# Nanobody mutations against a winged helix-turn-helix protein

The target is a winged helix-turn-helix domain-containing protein from Lactobacillaceae, possibly represented here by a single domain.

Target sequence: MCPFRTYTVDCKINPNSVRINFTIYHNYYNGELTINFDSQTVKVNQNEIHLTPTEYKVLIILAENTSRVLTHRYLLKEVWGTESVEDTSSLRVTIATLRKKIEVNTQNQYIKTHIGVGYQMVQLDS

Starting nanobody, numbered sequentially along the chain: QVQLVESGGGLVQAGGSLRLSCAASGSLSDDDAFGWYRQAPGKQRELVAAIYFDGDTKYADSVKGRFTLSRDNAKNTVYLQMNSLKPEDTAVYYCNVRGSSRYWGQGTQVTVSS

Here is the predicted structure of the unmutated complex.
């Protein structure tokens, strides 16, 4: 199952630029989890859920790297811009909140913990 | 390396109570959630209850109001108080760092006689 779906691409050629501008609308599908990146809408089993901006940013980084283990250091840098990994409290709270919100069906464990290393979005069977 | 040890299982009459314990040893992050799971013969393992880093809990519908999770951070131990037990609660109960495939306990048998 592909976690990403790419839709229509808008191409515009600007006479002051050689670059073609692309707008890609896509959805992420993983088990009961759906993310519409254009509207920033997240649904679990068709029910829309509310995420804070920080929760959403962590979620999409994990989703964009589905199956890859992302380290505490990487996530802290990408989401919080910190070079320090001595305090993972903000990441830990965000992961806990995400799990509570997206793992509503207790059979679906989307976020895998790699203790001492980091976190991984797992591709579930539908 | 983390090791999880469950205890507190046993045989109990319907309507009775048991308290399960899960003691964690080794290097364990405080940001991980713990889950209690159960597996009856011939069935898939199912989540019973979870306790999160911030102390919030979640319960399966079948146990809401009867089971209560708590956590003792000083002892690095999670407890499952099981009240008003029913024969359908009979299973092997496991604790696990939620979302980890590596850190399961050995399991403790709970048997509820009618």
């Amino acid at each position: 199952m592909c976690p990403f779906r790419t839709y229509t691409v808008d191409c515009k050629i600007n006479p002051n630029s050689v670059r073609i501008n692309f707008t890609i609308y896509h959805n992420y599908y993983n088990g009961e989890l759906t993310i519409n990146f254009d509207s920033q809408t997240v649904k679990v089993n068709q029910n829309e859920i509310h995420l804070t901006p920080t929760e959403y940013k962590v979620l999409i980084i994990l989703a964009e790297n589905t199956s890859r283990v992302l380290t505490h250091r990487y996530l802290l840098k990408e989401v919080w811009g910190t070079e320090s990994v001595e305090d993972t409290s903000s990441l830990r709270v965000t992961i806990a909140t995400l799990r509570k919100k997206i793992e509503v069906n207790t059979q679906n464990q989307y976020i895998k913990t790699h203790i001492g290393v980091g976190y991984q979005m797992v591709q579930l069977d539908s | 390396q983390v090791q999880l040890v469950e205890s507190g299982g046993g045989l109990v009459q319907a309507g009775g109570s048991l308290r399960l314990s899960c003691a964690a040893s080794g290097s364990l992050s405080d940001d991980d959630a713990f889950g209690w799971y159960r597996q009856a013969p011939g069935k898939q393992r199912e989540l019973v209850a979870a306790i999160y880093f911030d102390g919030d809990t979640k319960y399966a519908d079948s146990v809401k109001g009867r089971f209560t999770l708590s956590r003792d951070n000083a002892k690095n131990t999670v407890y499952l108080q099981m009240n008003s037990l029913k024969p359908e609660d009979t299973a092997v109960y496991y604790c696990n760092v939620r979302g980890s495939s590596r850190y399961w306990g050995q399991g403790t048998q709970v048997t509820v006689s009618s």

All structures and binding effects described here come from computation, not from experiment.

## The binder's CDR1 and CDR2 loops

Round 1 changed alanine 33 to methionine in the binder's CDR1, and the variant ranked lower than the starting design. Ala33 had made no persistent contact with the target. With the longer side chain, the nanobody could not be placed reliably, so no particular contact explained the decline.

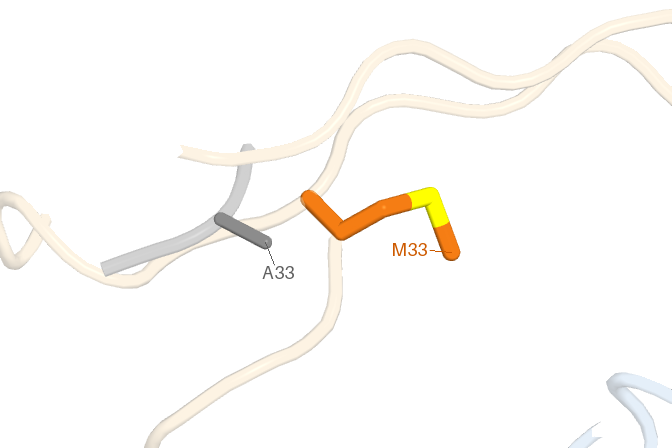
Alanine 33 to methionine, with the old side chain in gray and the new in orange; target residues, blue in the close-ups, are too distant to appear. Throughout, dashed lines are the polar contacts of just the one model drawn; the text goes by what most predictions agree on, which may be fewer bonds.

In round 2, tyrosine 52 to phenylalanine in CDR2 reduced predicted binding. Tyr52 had rested against Lys100 of the target's helix. The mutation removed only a hydroxyl group, yet it left the binding geometry uncertain, and the contacts offered no reason why.

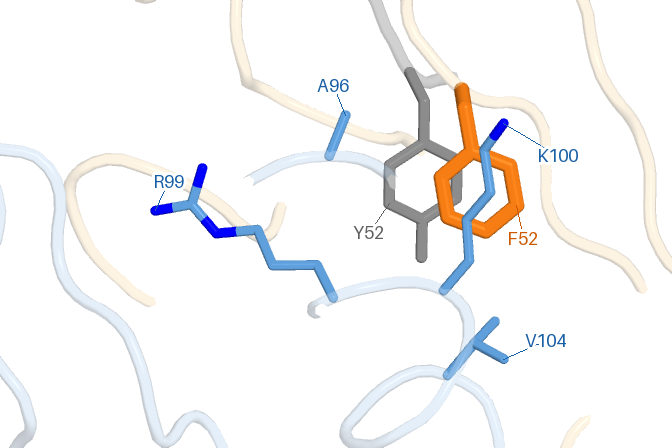
Tyrosine 52 to phenylalanine, with target Ala96, Arg99, Lys100 and Val104.

Lysine 58 to tyrosine, also in CDR2, was inferior by the score in round 3. Lys58 had donated a hydrogen bond to the backbone of target Glu103. A rigid aromatic side chain may have been unable to reproduce that reach, although the variant's placement was too uncertain to tell.

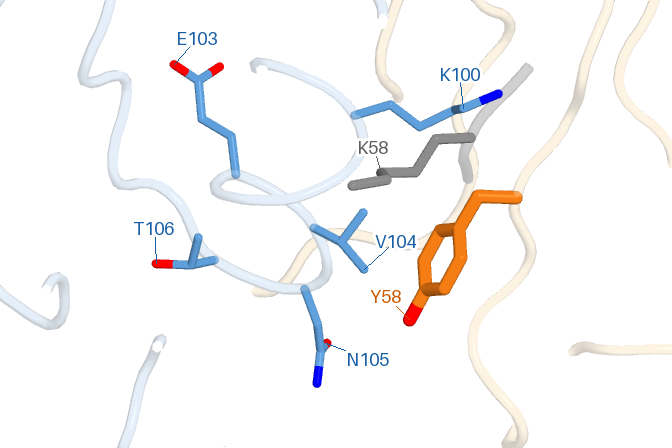
Lysine 58 to tyrosine, with target Lys100, Glu103, Val104 and Thr106.

Round 4 took aspartate 31 to glutamine in CDR1, and the variant was predicted to bind more weakly. Asp31 had lain against target Arg92, forming a salt bridge with it and a hydrogen bond with target Tyr119. No dependable model of the new complex emerged. Glutamine is neutral, so the lost charge pairing was a plausible cause.

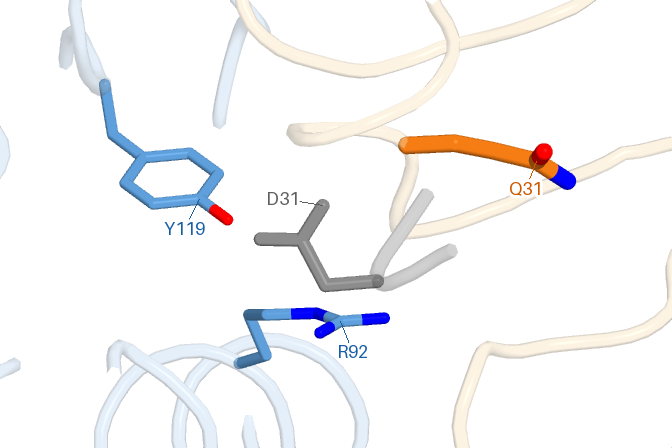
Aspartate 31 to glutamine, with the variant laid onto the earlier design's pose beside target Arg92 and Tyr119.

## CDR3 and the target's loop and strand

Round 5 combined leucine 28 to isoleucine in CDR1 with arginine 98 to tryptophan and serine 101 to arginine in CDR3. The variant ranked lower. The binder's Leu28 had touched target Ile115, its Arg98 had formed a salt bridge with target Glu103, and its Ser101 had hydrogen-bonded to target Lys112. The new complex was poorly defined, and no single mutation could be blamed.

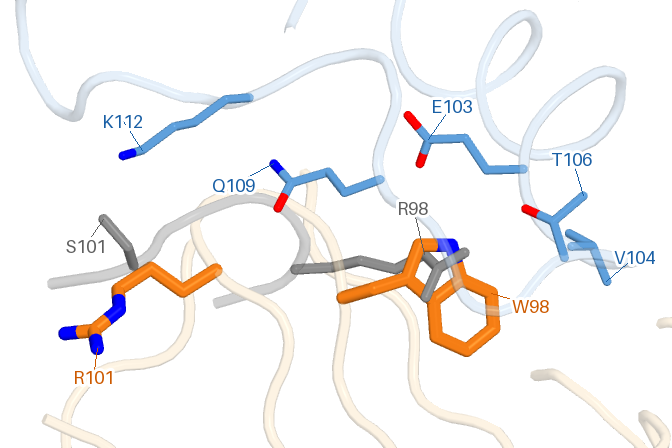
Arginine 98 to tryptophan and serine 101 to arginine, with target Glu103, Gln109 and Lys112.

Serine 101 to glycine, tried alone in round 6, reduced predicted binding. Glycine lacks the hydroxyl with which serine could bond to target Lys112. That bond may have mattered in this arrangement, but the variant gave no reliable structure to check. The starting design remained the running best.

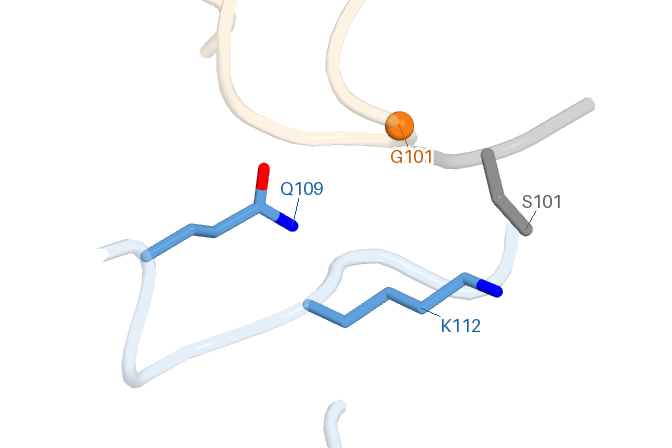
Serine 101 to glycine, with target Gln109 and Lys112.

Round 7 changed arginine 102 to asparagine in CDR3, and predicted binding improved. Arg102 had found no lasting partner. Asn102 hydrogen-bonded to the backbone of target Gln107 and lay against target Gln109, suggesting that a short amide suited this loop better than a long, charged side chain.

The whole nanobody also shifted. Its Ser29 reached target Ile115, its Phe53 reached target Ala96, and its Arg98 bonded to the backbone of target Glu103. In exchange, binder Asp31 no longer lay against target Arg92, and framework Tyr37 and Leu47 let go of target Gln109 and Thr106, respectively. This variant became the running best.

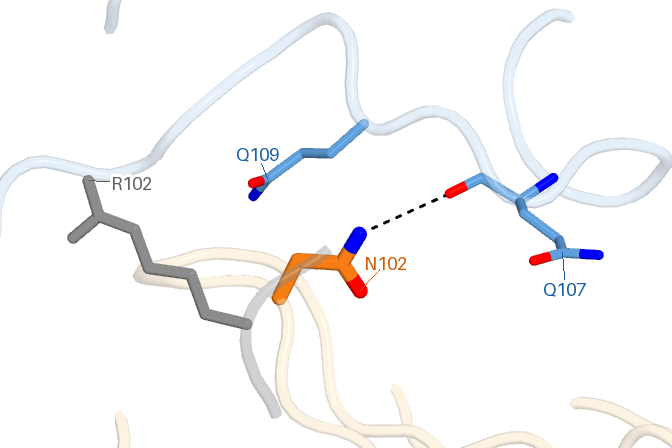
Arginine 102 to asparagine, with the old binder laid onto the new pose beside target Gln107 and Gln109.

With arginine 98 to histidine in round 8, the design ranked far lower. In the running best, Arg98 hydrogen-bonded to the backbone of target Glu103, Thr106 and Asn108, where the helix gives way to a loop. Arginine's guanidinium group can serve several carbonyl oxygens at once. The shorter histidine probably could not, and the variant had no well-defined binding position.

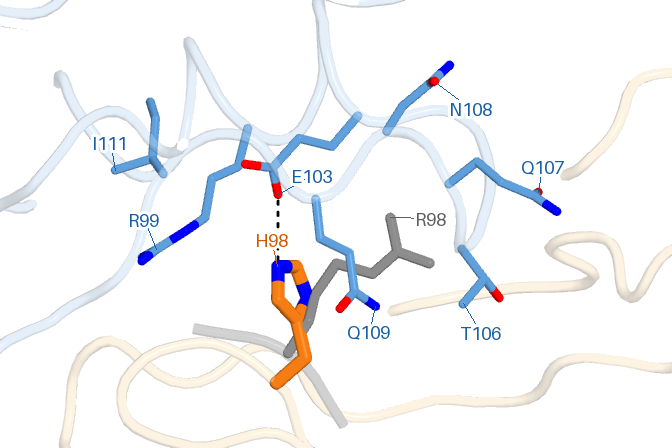
Arginine 98 to histidine, with target Glu103, Thr106, Asn108 and Gln109.

Round 9, glycine 99 to leucine, greatly reduced predicted binding. The backbone of the binder's Gly99 had hydrogen-bonded to target Arg99 and Gln109 and to the backbone of target Thr113, in a strand. The leucine variant could not be docked with any certainty. Such a close main-chain approach probably left little room to add a side chain without cost.

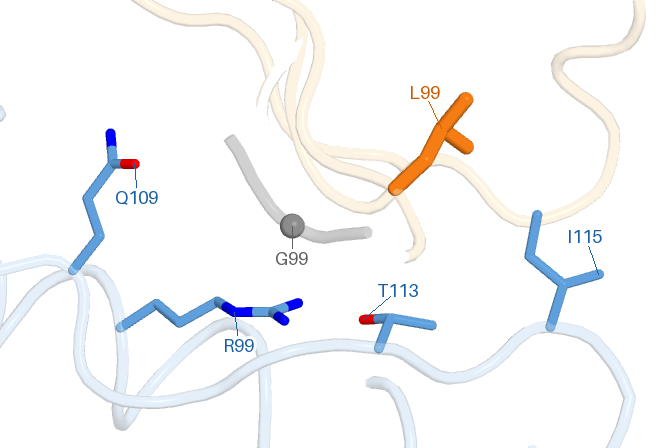
Glycine 99 to leucine, with target Arg99, Gln109, Thr113 and Ile115.

## CDR1 and CDR2 along the helix and at Ile115

In round 10, phenylalanine 53 to leucine in CDR2 was inferior by the score. Phe53 had covered Arg92, Val93 and Ala96 on the target's helix, whereas Leu53 reached only Arg92. Binder Ser100 gained contact with target Thr113, but binder Asp56 no longer leaned on target Lys100. The broad ring appeared to cover this stretch of helix better than a smaller, branched group.

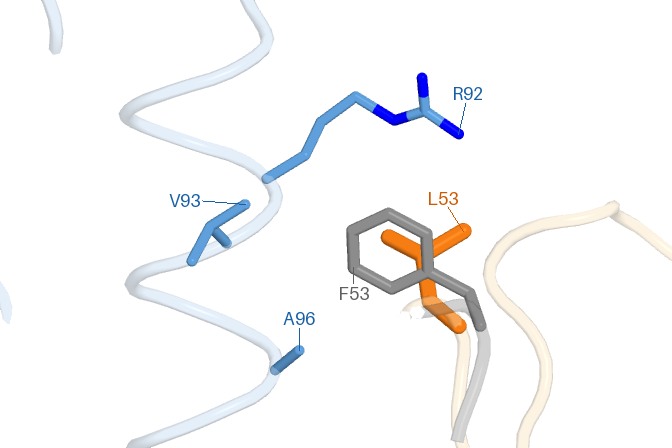
Phenylalanine 53 to leucine, with target Arg92, Val93 and Ala96.

Serine 29 to threonine in CDR1 ranked lower in round 11. Both residues touched target Ile115, and the variant even gained a salt bridge between binder Asp30 and target Arg92. The contacts did not explain why the extra methyl group was unfavorable.

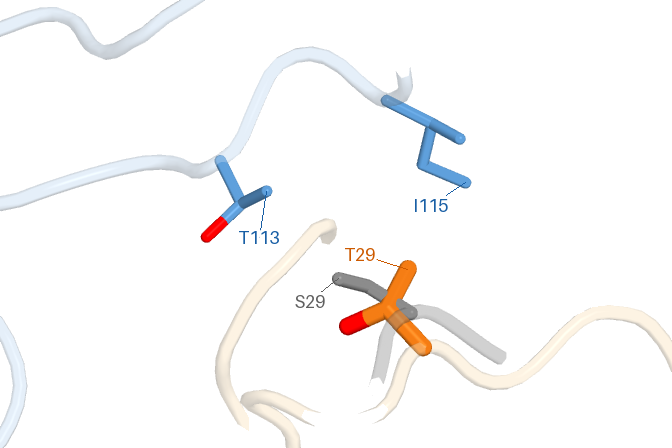
Serine 29 to threonine, with target Thr113 and Ile115.

Round 12 returned to tyrosine 52 to phenylalanine, now alongside Asn102, and the variant was predicted to bind far more tightly. Phe52 kept the contact with target Lys100 and added one with target Val104. Framework Tyr37 also closed onto that valine, while binder Arg98 settled against target Glu103 and Gln109.

A ring without a hydroxyl plausibly suited the nonpolar valine. Since the same mutation had ranked lower in round 2, its benefit seemed to depend on the shifted arrangement that came with Asn102. Phe52 was carried forward.

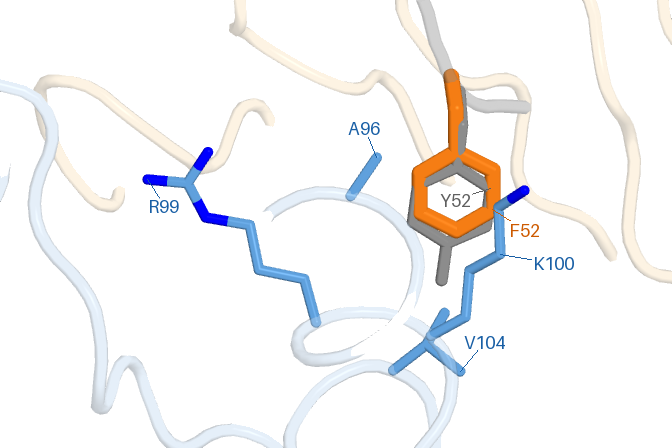
Tyrosine 52 to phenylalanine, with target Ala96, Arg99, Lys100 and Val104.

## The CDR3 hydrogen-bond network

Arginine 98 to lysine, in round 13, reduced predicted binding. Lys98 kept the positive charge and lay against target Glu103, Asn108 and Gln109, but made none of arginine's hydrogen bonds to the target backbone. Binder Asn102 gained a backbone bond to target Gln109, and binder Ser100 lost touch with target Ile115. Together with the histidine result, this suggested that the site needed the guanidinium group's shape and donors as well as its charge.

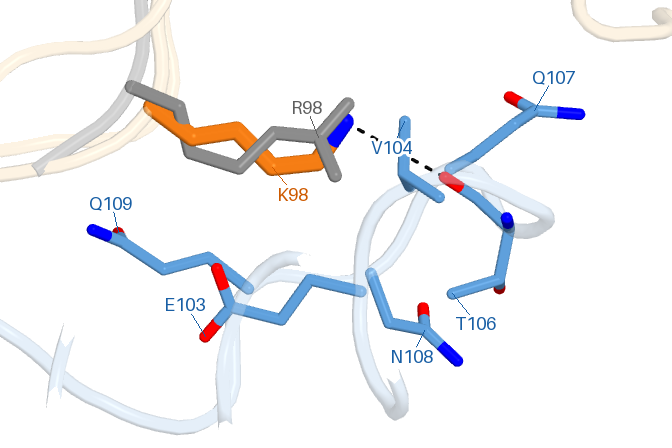
Arginine 98 to lysine, with target Glu103, Thr106, Asn108 and Gln109.

Round 14 changed glycine 99 to histidine, and the variant was far inferior by the score. His99 preserved the backbone bonds to target Gln109 and Thr113, touched target Arg99 and hydrogen-bonded to target Glu103. Binder Asp31 gained bonds to target Arg99 and Thr113, and binder Arg98 met target Gln107.

However, framework Tyr37 and Leu47 both lost their hold on target Val104, including Tyr37's bond to its backbone. As with leucine, bulk at position 99 seemed costly, here perhaps because it levered the framework away.

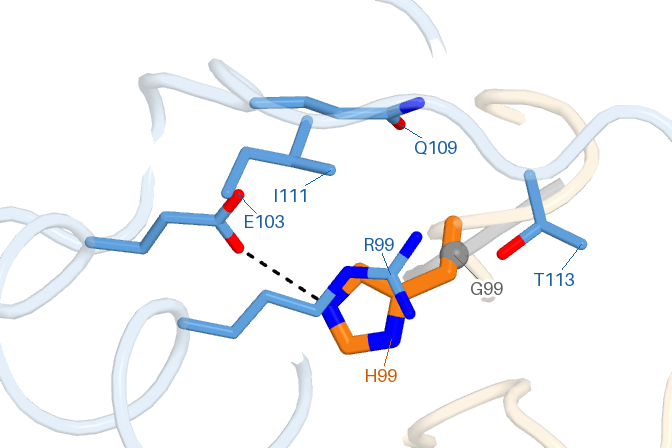
Glycine 99 to histidine, with target Arg99, Glu103, Gln109 and Thr113.

In round 15, serine 101 to glycine was tried on the running best and ranked higher. Unlike in round 6, Ser101 was no longer bonded to target Lys112. It used only its backbone, to hydrogen-bond to target Gln109, and glycine kept that bond. The hydroxyl had apparently become dispensable, but the contacts did not account for the gain, since binder Tyr37 actually lost its nonpolar contact with target Val104. Gly101 was retained.

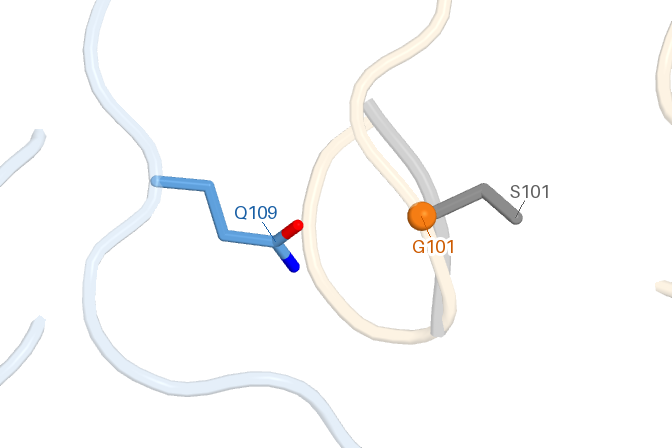
Serine 101 to glycine, with target Gln109.

## CDR1 and the target's helix

Round 16 combined aspartate 32 to serine, alanine 33 to methionine and phenylalanine 34 to tryptophan. Predicted binding improved, and all three were carried forward. Binder positions 32 and 34 had no persistent target contact before or after, while Met33 reached target Val104, which alanine had not. Binder Asp31 traded its bonds to target Arg92 and Tyr119 for a salt bridge with target Arg99 and a hydrogen bond to target Thr113. Binder Asp30 took over the pairing with Arg92.

Methionine's flexible, nonpolar chain was a reasonable match for valine. It could not be given the credit, however, because it arrived with other mutations and had ranked lower alone in the starting design.

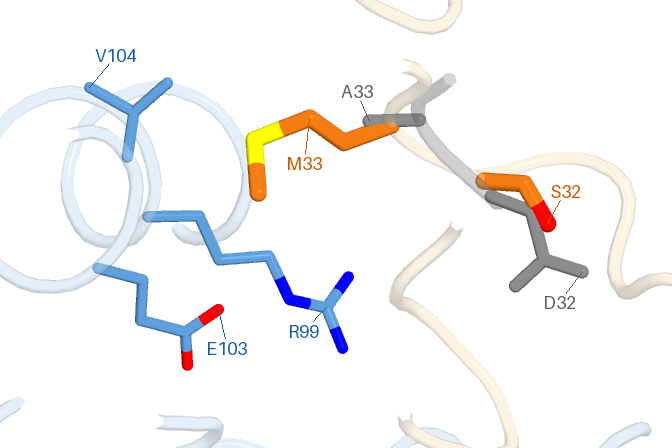
Alanine 33 to methionine and aspartate 32 to serine, with target Arg99, Glu103 and Val104.

With aspartate 31 to proline in round 17, the design was predicted to bind more weakly. Pro31 kept none of the aspartate's contacts with target Arg99 and Thr113. Binder Ser32 came to rest against that arginine, while binder Arg98 drew back from target Gln109. As with glutamine, loss of the negative charge was a likely cause, and proline may also have constrained the loop.

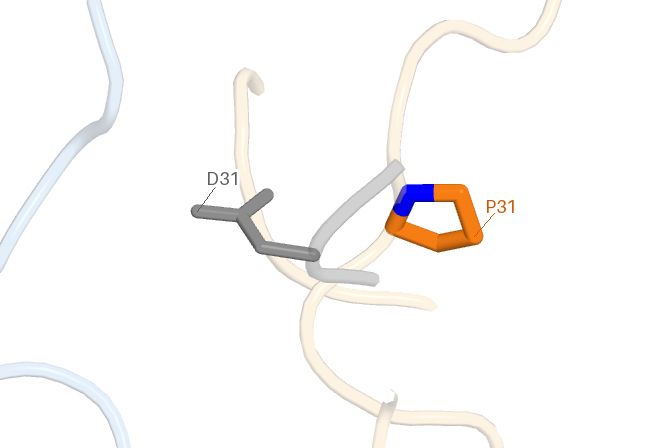
Aspartate 31 to proline, with the old binder laid onto the new pose and no target residue near enough to draw.

## What the target asks of a binder

The best design overall came from round 16. It carried Ser32, Met33, Trp34, Phe52, Gly101 and Asn102, ranked far higher than the starting nanobody, and had a confidently predicted interface.

Final sequence: QVQLVESGGGLVQAGGSLRLSCAASGSLSDDSMWGWYRQAPGKQRELVAAIFFDGDTKYADSVKGRFTLSRDNAKNTVYLQMNSLKPEDTAVYYCNVRGSGNYWGQGTQVTVSS

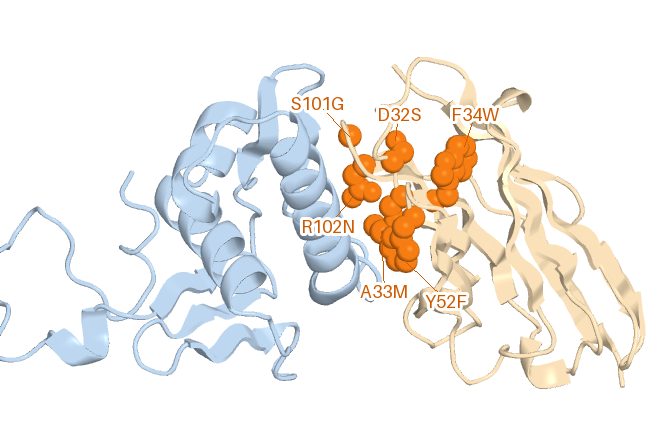
The final complex, with the target in pale blue, the binder in pale orange and the side chains that differ from the start as orange spheres.

The predictions favor a CDR3 that fits closely against the target's main chain. The binder's Arg98 bonds to the backbone of target Glu103, Thr106 and Asn108, and its Gly99 pairs with the backbone of target Thr113. A short amide at binder position 102 engages target Gln107 and Gln109, and with it in place, glycine is preferred at 101.

Along the target's helix, the models favor acidic and aromatic partners. Binder Asp30, Asp31 and Asp56 pair with target Arg92, Arg99 and Lys100, respectively, while the ring of binder Phe53 covers target Arg92 and Ala96. Just beyond the helix, target Val104 draws largely nonpolar contacts from the binder's Met33, Tyr37, Leu47, Phe52 and Lys58.

Above all, the predictions argue against bulk at binder position 99 and against replacing Arg98, even with lysine. They also disfavor losing the charge at 31, trading the ring at 53 for leucine, or placing threonine at 29. The preferences for Phe52 and Gly101 appeared only after the nanobody had shifted, so they should not be assumed to hold in another binding arrangement.